The starting design is a 68-residue minibinder against an acylphosphatase from Pseudomonadota.

Target sequence: MVTRCFKITLGKVQGVFFRDSTKRKAADFDVLGSAINLANGSVEVIAQGSESGVNELLKWLQVGPEMAVVERVDEVAISDDLEFNDFTIG

Starting design: MNFEEYLKYFKKEFREFIEDHIKEYKESKDKIRAIRIFRHDLRVNLEDFKTQVEYLKKEAEKEELENQ

Backbone model:
């Protein structure tokens, strides 16, 4: 069980259902957490699950849904006492 | 991508979104919570839809001016 945090920098086009698509993919890999739009236009993804499930989600995040242009995925520090019981979007 | 292509994409994504929440509702032990999550996620998805539609409208206006 690992918890990792990613910051996704999208291209010019937003509104491509990135957060909803991430939630759907997270369910496929049994990953809990969140996908949240940040004020600066990036998306924060917190992923909690098996190492393999989180790695699969990370691999997908490099591409995103069909209409997304993913420019960069950075891993950032996260508090180690977070616990999730679902995957939320916001 | 043009507006027609985006609407086809939205249609596909929204159908999957609805089907996922139908399943979650049927399986949920807390039906009221399932409805609240759907309402929240619907708002998030509609925000995305409105954002892209506005972007595409602005791009079309920009192209029209450049071609004058």
């Amino acid at each position: 069980m690992v918890t990792r945090c990613f910051k996704i920098t999208l291209g010019k086009v937003q509104g491509v259902f990135f957060r909803d698509s991430t939630k759907r993919k997270a369910a496929d890999f049994d990953v809990l957490g969140s996908a949240i739009n940040l004020a600066n236009g990036s998306v924060e993804v917190i992923a909690q699950g098996s190492e393999s499930g989180v790695n699969e989600l990370l691999k997908w995040l490099q591409v995103g849904p069909e209409m997304a242009v993913v420019e960069r995925v950075d891993e950032v520090a996260i508090s180690d006492d977070l616990e999730f019981n679902d995957f939320t979007i916001g | 991508m043009n507006f027609e292509e985006y609407l086809k994409y939205f249609k596909k994504e929204f159908r999957e979104f609805i089907e996922d929440h139908i399943k979650e509702y049927k399986e949920s032990k807390d039906k009221i919570r399932a409805i609240r999550i759907f309402r929240h996620d619907l708002r998030v998805n509609l925000e995305d839809f409105k954002t892209q539609v506005e972007y595409l409208k602005k791009e079309a206006e920009k192209e029209e001016l450049e071609n004058q």

All structures and outcomes here are computed predictions, not measurements.

Two binder helices meet the target. Binder Y6, Y9, F10 and E13 on the first, and N45, D48 and F49 on the second, surround F17 in a target loop. Binder E13, E16 and D20 form salt bridges with R24 in a target helix, while binder R33, D41 and D48 pair with target D86, K23 and R19, respectively. Binder H40, D41 and V44 contact I89 in a target strand. Each trial edits the best design so far, called the reference.

Does the V44R variant still hold onto the target as well as before?

No, it is predicted to hold on less well, and the edit is dropped. Binder V44, on the second helix, rests against target R19 and I89. Arginine keeps both contacts, reaches target G90 and adds a backbone hydrogen bond to R19. It also brings a positive charge close to R19, and that repulsion probably outweighs the gains.

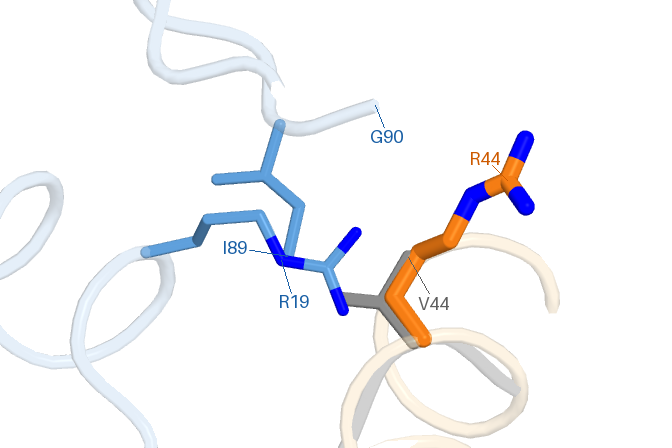
V44R beside target R19, I89 and G90, with the old side chain gray, the new one orange and target residues blue. Each close-up shows one of several predicted models, with close polar atoms joined by dashes; the text goes by what most predictions agree on, which may be fewer bonds.

What do F10W and E13R together do to the binder's affinity?

Predicted affinity holds about steady, so neither is kept. Both first-helix positions still touch target F17, but R13 puts a like charge beside target R24 where there was a salt bridge. Binder Q52 gains a hydrogen bond to target K12, while binder Y6, Y9 and D48 each lose an interaction with target F17. Gains and losses may offset each other.

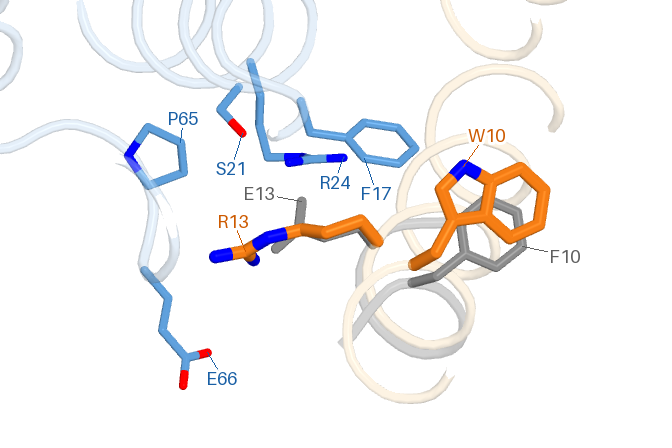
F10W and E13R with target F17, S21, R24, P65 and E66.

How does the variant with Y9I and D20G bind compared with the reference?

It is modelled to bind much as the reference does, and the reference stays. On the first helix, I9 retains contact with target M67 but gives up tyrosine's packing against target V16 and F17 and its hydrogen bond to the V16 backbone. Binder G20 loses the salt bridge to target R24. New contacts, from binder Y6 to target M67 and binder F17 to target D20, might compensate.

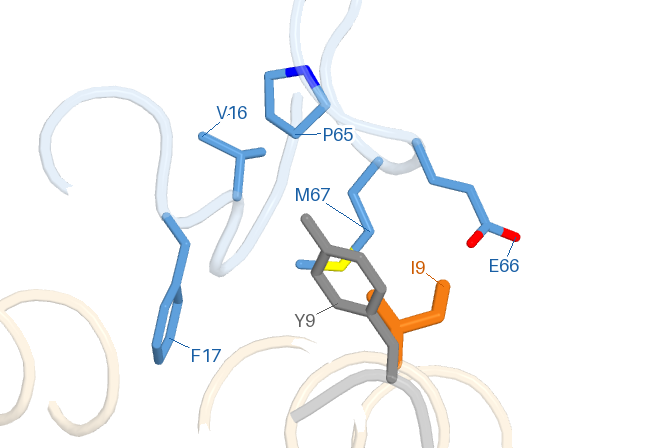
Y9I with target V16, F17, P65, E66 and M67.

Were the binder to carry D48K, how would it fare against the target?

It is predicted to fare far worse, and the edit is discarded. Binder D48, on the second helix, lies against target G15 and F17, hydrogen-bonds to the F17 backbone and forms a salt bridge with target R19. With lysine, the binder cannot be placed reliably on the target, so its contacts are unknown. A positive charge facing R19 is a plausible cause, as with V44R.

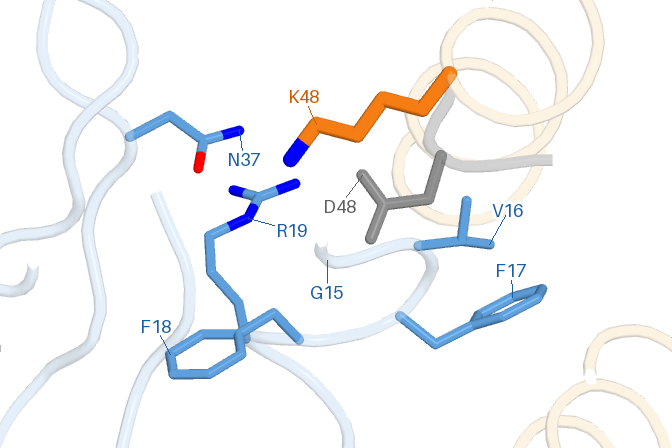
D48K with target G15, V16, F17, F18 and R19.

Can you tell me what F49Y does to affinity?

It leaves computed affinity essentially unchanged and is not adopted. Either ring at this second-helix position sits against target F17, and tyrosine's hydroxyl adds no new bond to the target.

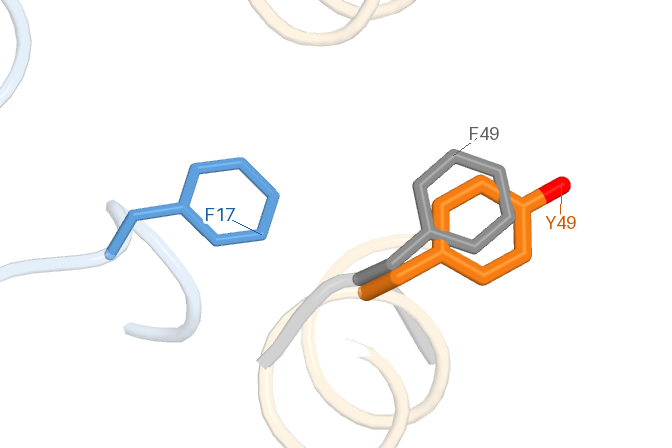
F49Y beside target F17.

Does the E47L variant hold onto the target as well as the reference?

Yes, about as well in the prediction, so the reference stands. Binder E47, on the second helix, only grazes target R19, and leucine makes no lasting contact. The position seems too peripheral for this swap to matter.

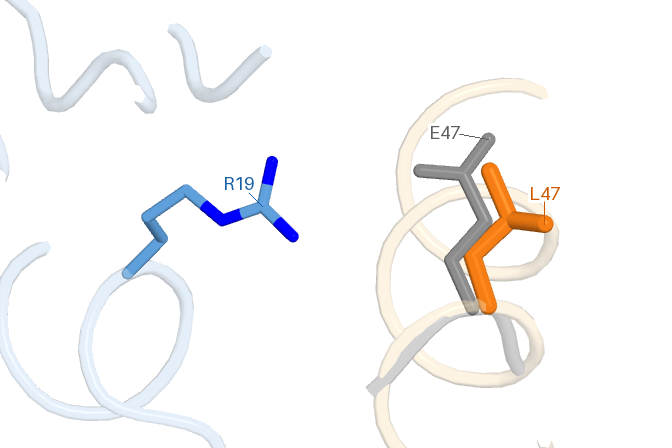
E47L beside target R19.

What does Y9M do to the binder's affinity?

It lowers predicted affinity, so tyrosine stays. Methionine still touches target F17 and M67, but loses both the packing against target V16 and the hydrogen bond to its backbone. That loss may be the cost. Y9I loses the same contacts without a net penalty, however, so either its accompanying changes compensate or these contacts are only part of the explanation.

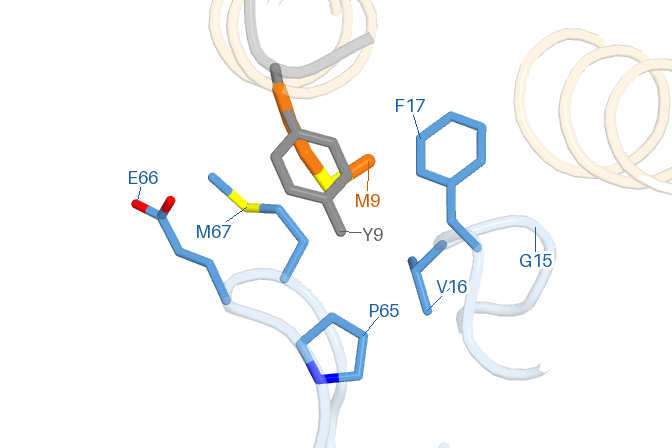
Y9M with target G15, V16, F17 and M67.

How does a binder with Y9H and Y55K compare with the reference?

It is predicted to bind far more weakly, and both edits are dropped. Of tyrosine's contacts, binder H9 keeps only target M67, and binder Y6 and D48 also lose their hold on target F17. On the second helix, K55 just brushes target K12, where Y55 has no stable contact. A looser fit around the target loop may be responsible, but the two edits cannot be separated.

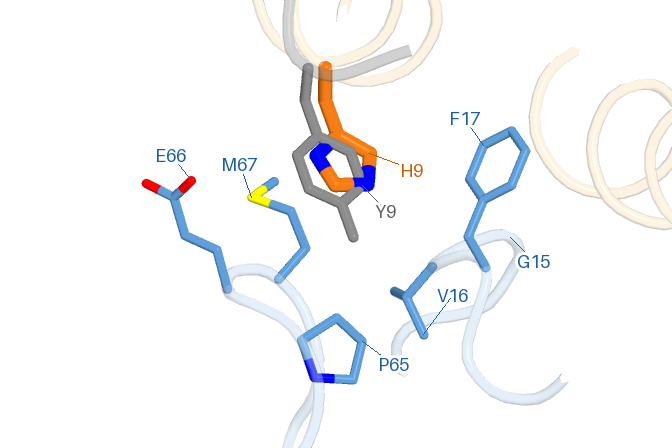
Y9H with target G15, V16, F17 and M67.

How would the binder fare if it carried E16K and D41P?

The prediction is far worse than for the reference, so neither is retained. Binder K16, on the first helix, touches target R24 without the former salt bridge. P41 stays against target I89 but loses the bridge to target K23, and the one from binder R33 to target D86 disappears too. Proline may also distort the second helix, though either edit could contribute to the drop.

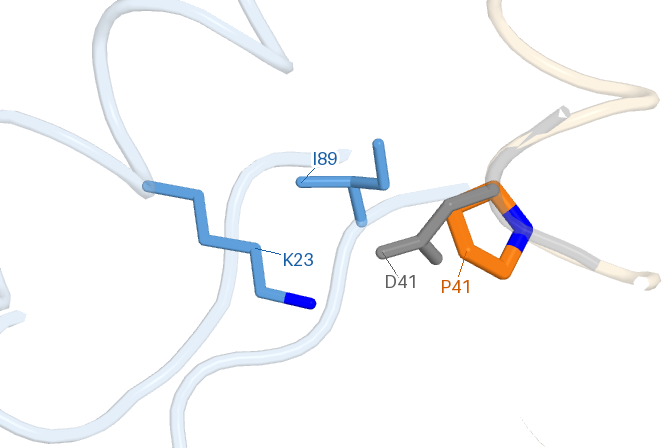
D41P with target K23 and I89.

What happens to affinity with E16D and N45R?

Computed affinity falls, and the reference is unchanged. The shorter binder D16 hardly reaches target R24. On the second helix, R45 trades asparagine's hydrogen bond to target D20 for a salt bridge, but brings positive charge near R24. Binder D48 also loses its hydrogen bond to the target F17 backbone. The new bridge apparently cannot cover the combined costs.

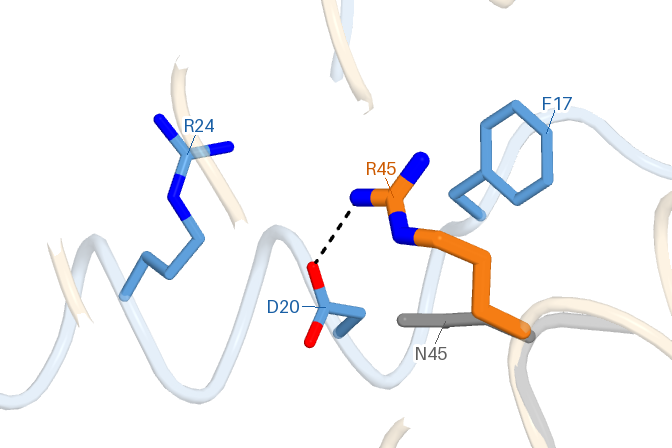
N45R with target F17, D20 and R24.

Does the E16L variant still hold onto the target as well as before?

Yes, and it is predicted to hold on better, so it becomes the reference. Leucine lies against target R24 in place of glutamate's salt bridge, and binder F17 gains contact with target D20. Arginine has a hydrocarbon stem as well as a charged tip. With binder E13 and D20 already supplying negative charge nearby, nonpolar packing may be worth more than a third acid.

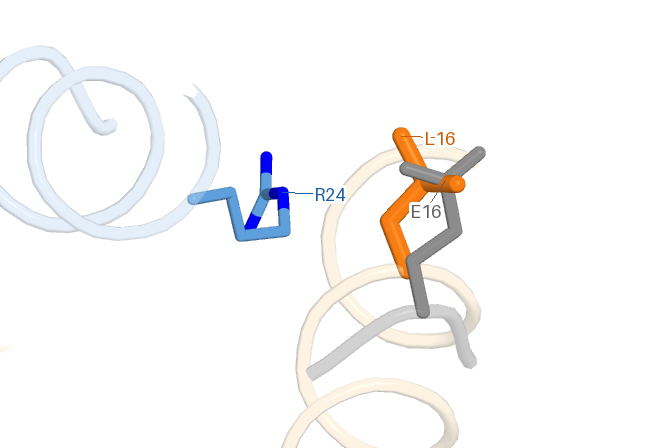
E16L beside target R24.

What does D48P do to affinity for the target?

Nothing meaningful in the prediction, and it is not kept. Proline touches target G15 but loses aspartate's salt bridge to target R19 and its interactions with target F17. Among other shifts, binder F14 meets target F17 and binder V44 gains a backbone hydrogen bond to R19. Aspartate thus appears replaceable, suggesting that D48K suffers mainly from what lysine introduces.

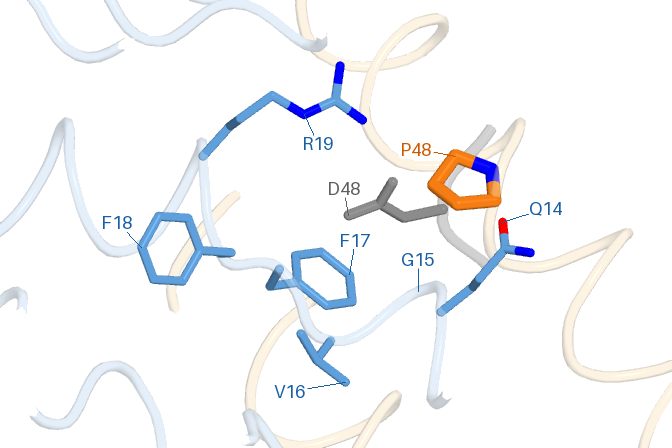
D48P with target Q14, G15, F17 and R19.

How does the variant with Y6F and E13K bind relative to the reference?

It is expected to bind about equally, so the reference stays. Lacking the hydroxyl, binder F6 loses the hydrogen bond to the target G15 backbone, and it only skims target F17. Binder K13 remains against F17 and sits near the like charge of target R24, but finds a salt bridge with target E66. That alternative partner may cushion the losses.

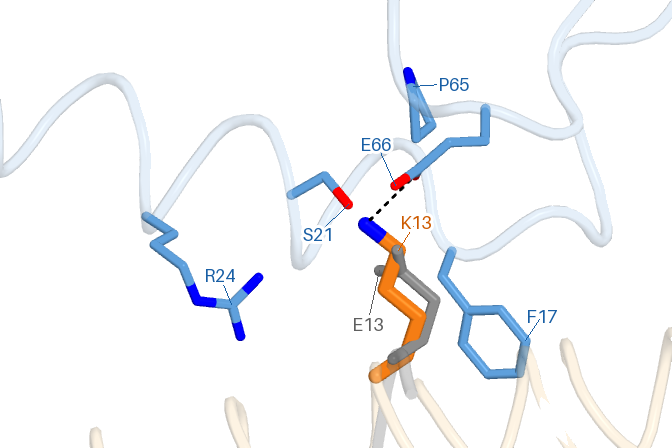
E13K with target F17, S21, R24, P65 and E66.

Were the binder to carry Q52G and Y55F, how would it fare?

It is predicted to fare better, and both second-helix edits join E16L in the reference. Binder Q52 rests on target Q14, whereas glycine only grazes Q14 and G15. F55 lies against target K12, V13 and Q14, where tyrosine makes no lasting contact, and binder T51 gains target G15. Removing the glutamine side chain may let the less polar ring settle onto the loop, but neither edit is tested alone.

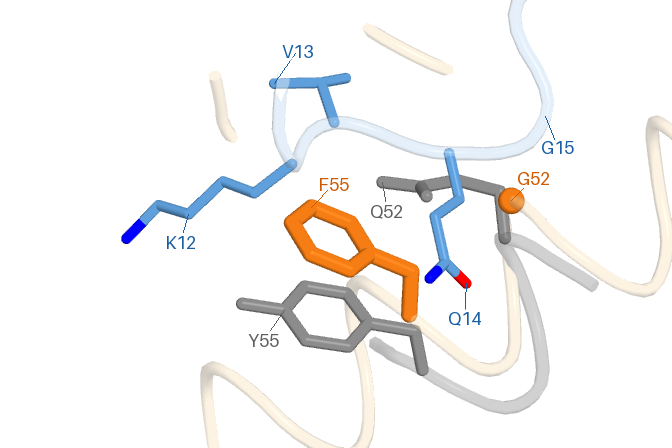
Q52G and Y55F with target K12, V13, Q14 and G15.

What does F49Y do to affinity in this reference?

It lowers predicted affinity, so phenylalanine stays. Both rings contact target F17, just as in the earlier trial where the edit is neutral, so the contacts do not explain the drop. The edits adopted since then may leave less tolerance for a hydroxyl here.

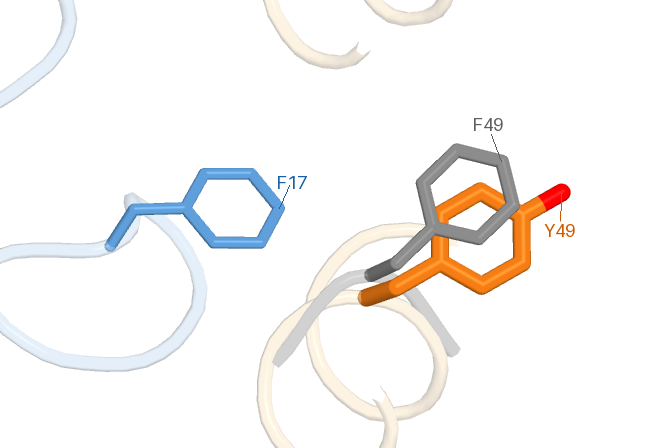
F49Y with target F17.

Does the binder hold onto the target as well with H21D and D41Y?

No, it is modelled to hold on far less well, and both are discarded. On the first helix, D21 loses histidine's faint contact with target K23. Binder Y41 lies against target K23 and I89 but cannot form the salt bridge, and binder R33 loses its bridge to target D86. The same two bridges vanish in the trial containing D41P, which suggests they matter, although both trials include another edit.

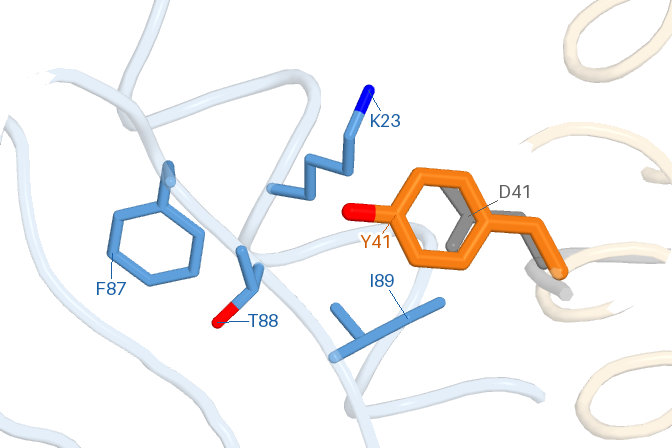
D41Y with target K23, F87, T88 and I89.

What do E13D and T51S do to the binder's affinity?

Computed affinity stays about level, and neither is carried forward. Binder D13 preserves the contact with target F17 and the salt bridge to target R24, though it sits near the like charge of target D20. On the second helix, S51 lacks threonine's methyl group and only brushes target Q14 and G15. A regained bridge from binder D20 to target R24 may help balance this.

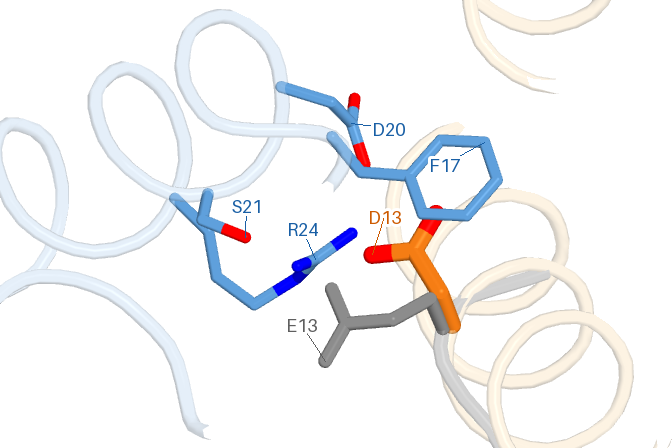
E13D with target F17, D20, S21 and R24.

How does the variant with R33H and F49Y bind compared with the reference?

It is predicted to bind more weakly, so the reference stands. On the second helix, the shorter, mostly uncharged H33 loses the salt bridge to target D86. Binder Y49 still touches target F17, while binder Y6 no longer does. Since F49Y alone is already unfavorable in this reference, the cost of R33H is uncertain.

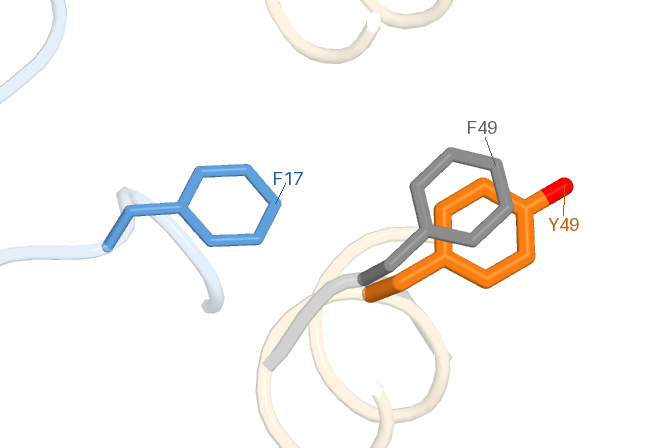
F49Y next to target F17.

Which design comes out best overall?

The one carrying E16L, Q52G and Y55F. It is predicted to bind far better than the starting design, and its interface is modelled with confidence.

Final design: MNFEEYLKYFKKEFRLFIEDHIKEYKESKDKIRAIRIFRHDLRVNLEDFKTGVEFLKKEAEKEELENQ

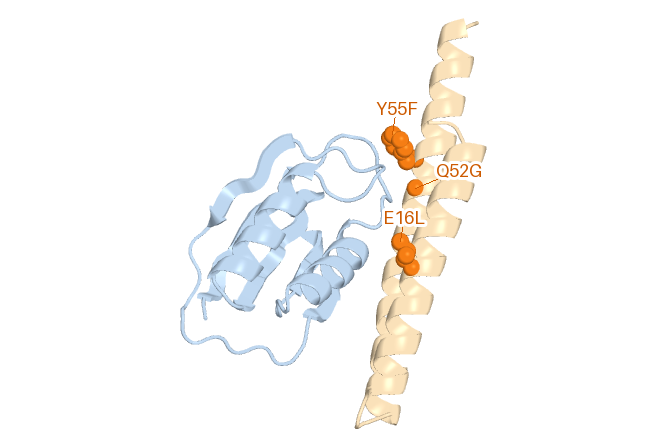
The final complex, with the target pale blue, the binder pale orange and the side chains that differ from the start as orange spheres.

What does this target want from a binder?

The predictions favor aromatic side chains around target F17, supplied by binder Y6, Y9, F10 and F49, with the tyrosines also hydrogen-bonding to the loop backbone. They favor nonpolar leucine at binder position 16 against target R24, and the pairing of a small G52 with an aromatic F55 along target K12 to Q14. They also appear to favor an acid at binder position 41 facing target K23, though that evidence comes from paired edits. Binder positions 13 and 47 look more permissive.

The predictions disfavor positive charge at binder positions 44 and 48 near target R19, methionine in place of binder Y9 and, once the adopted edits are present, tyrosine at binder position 49.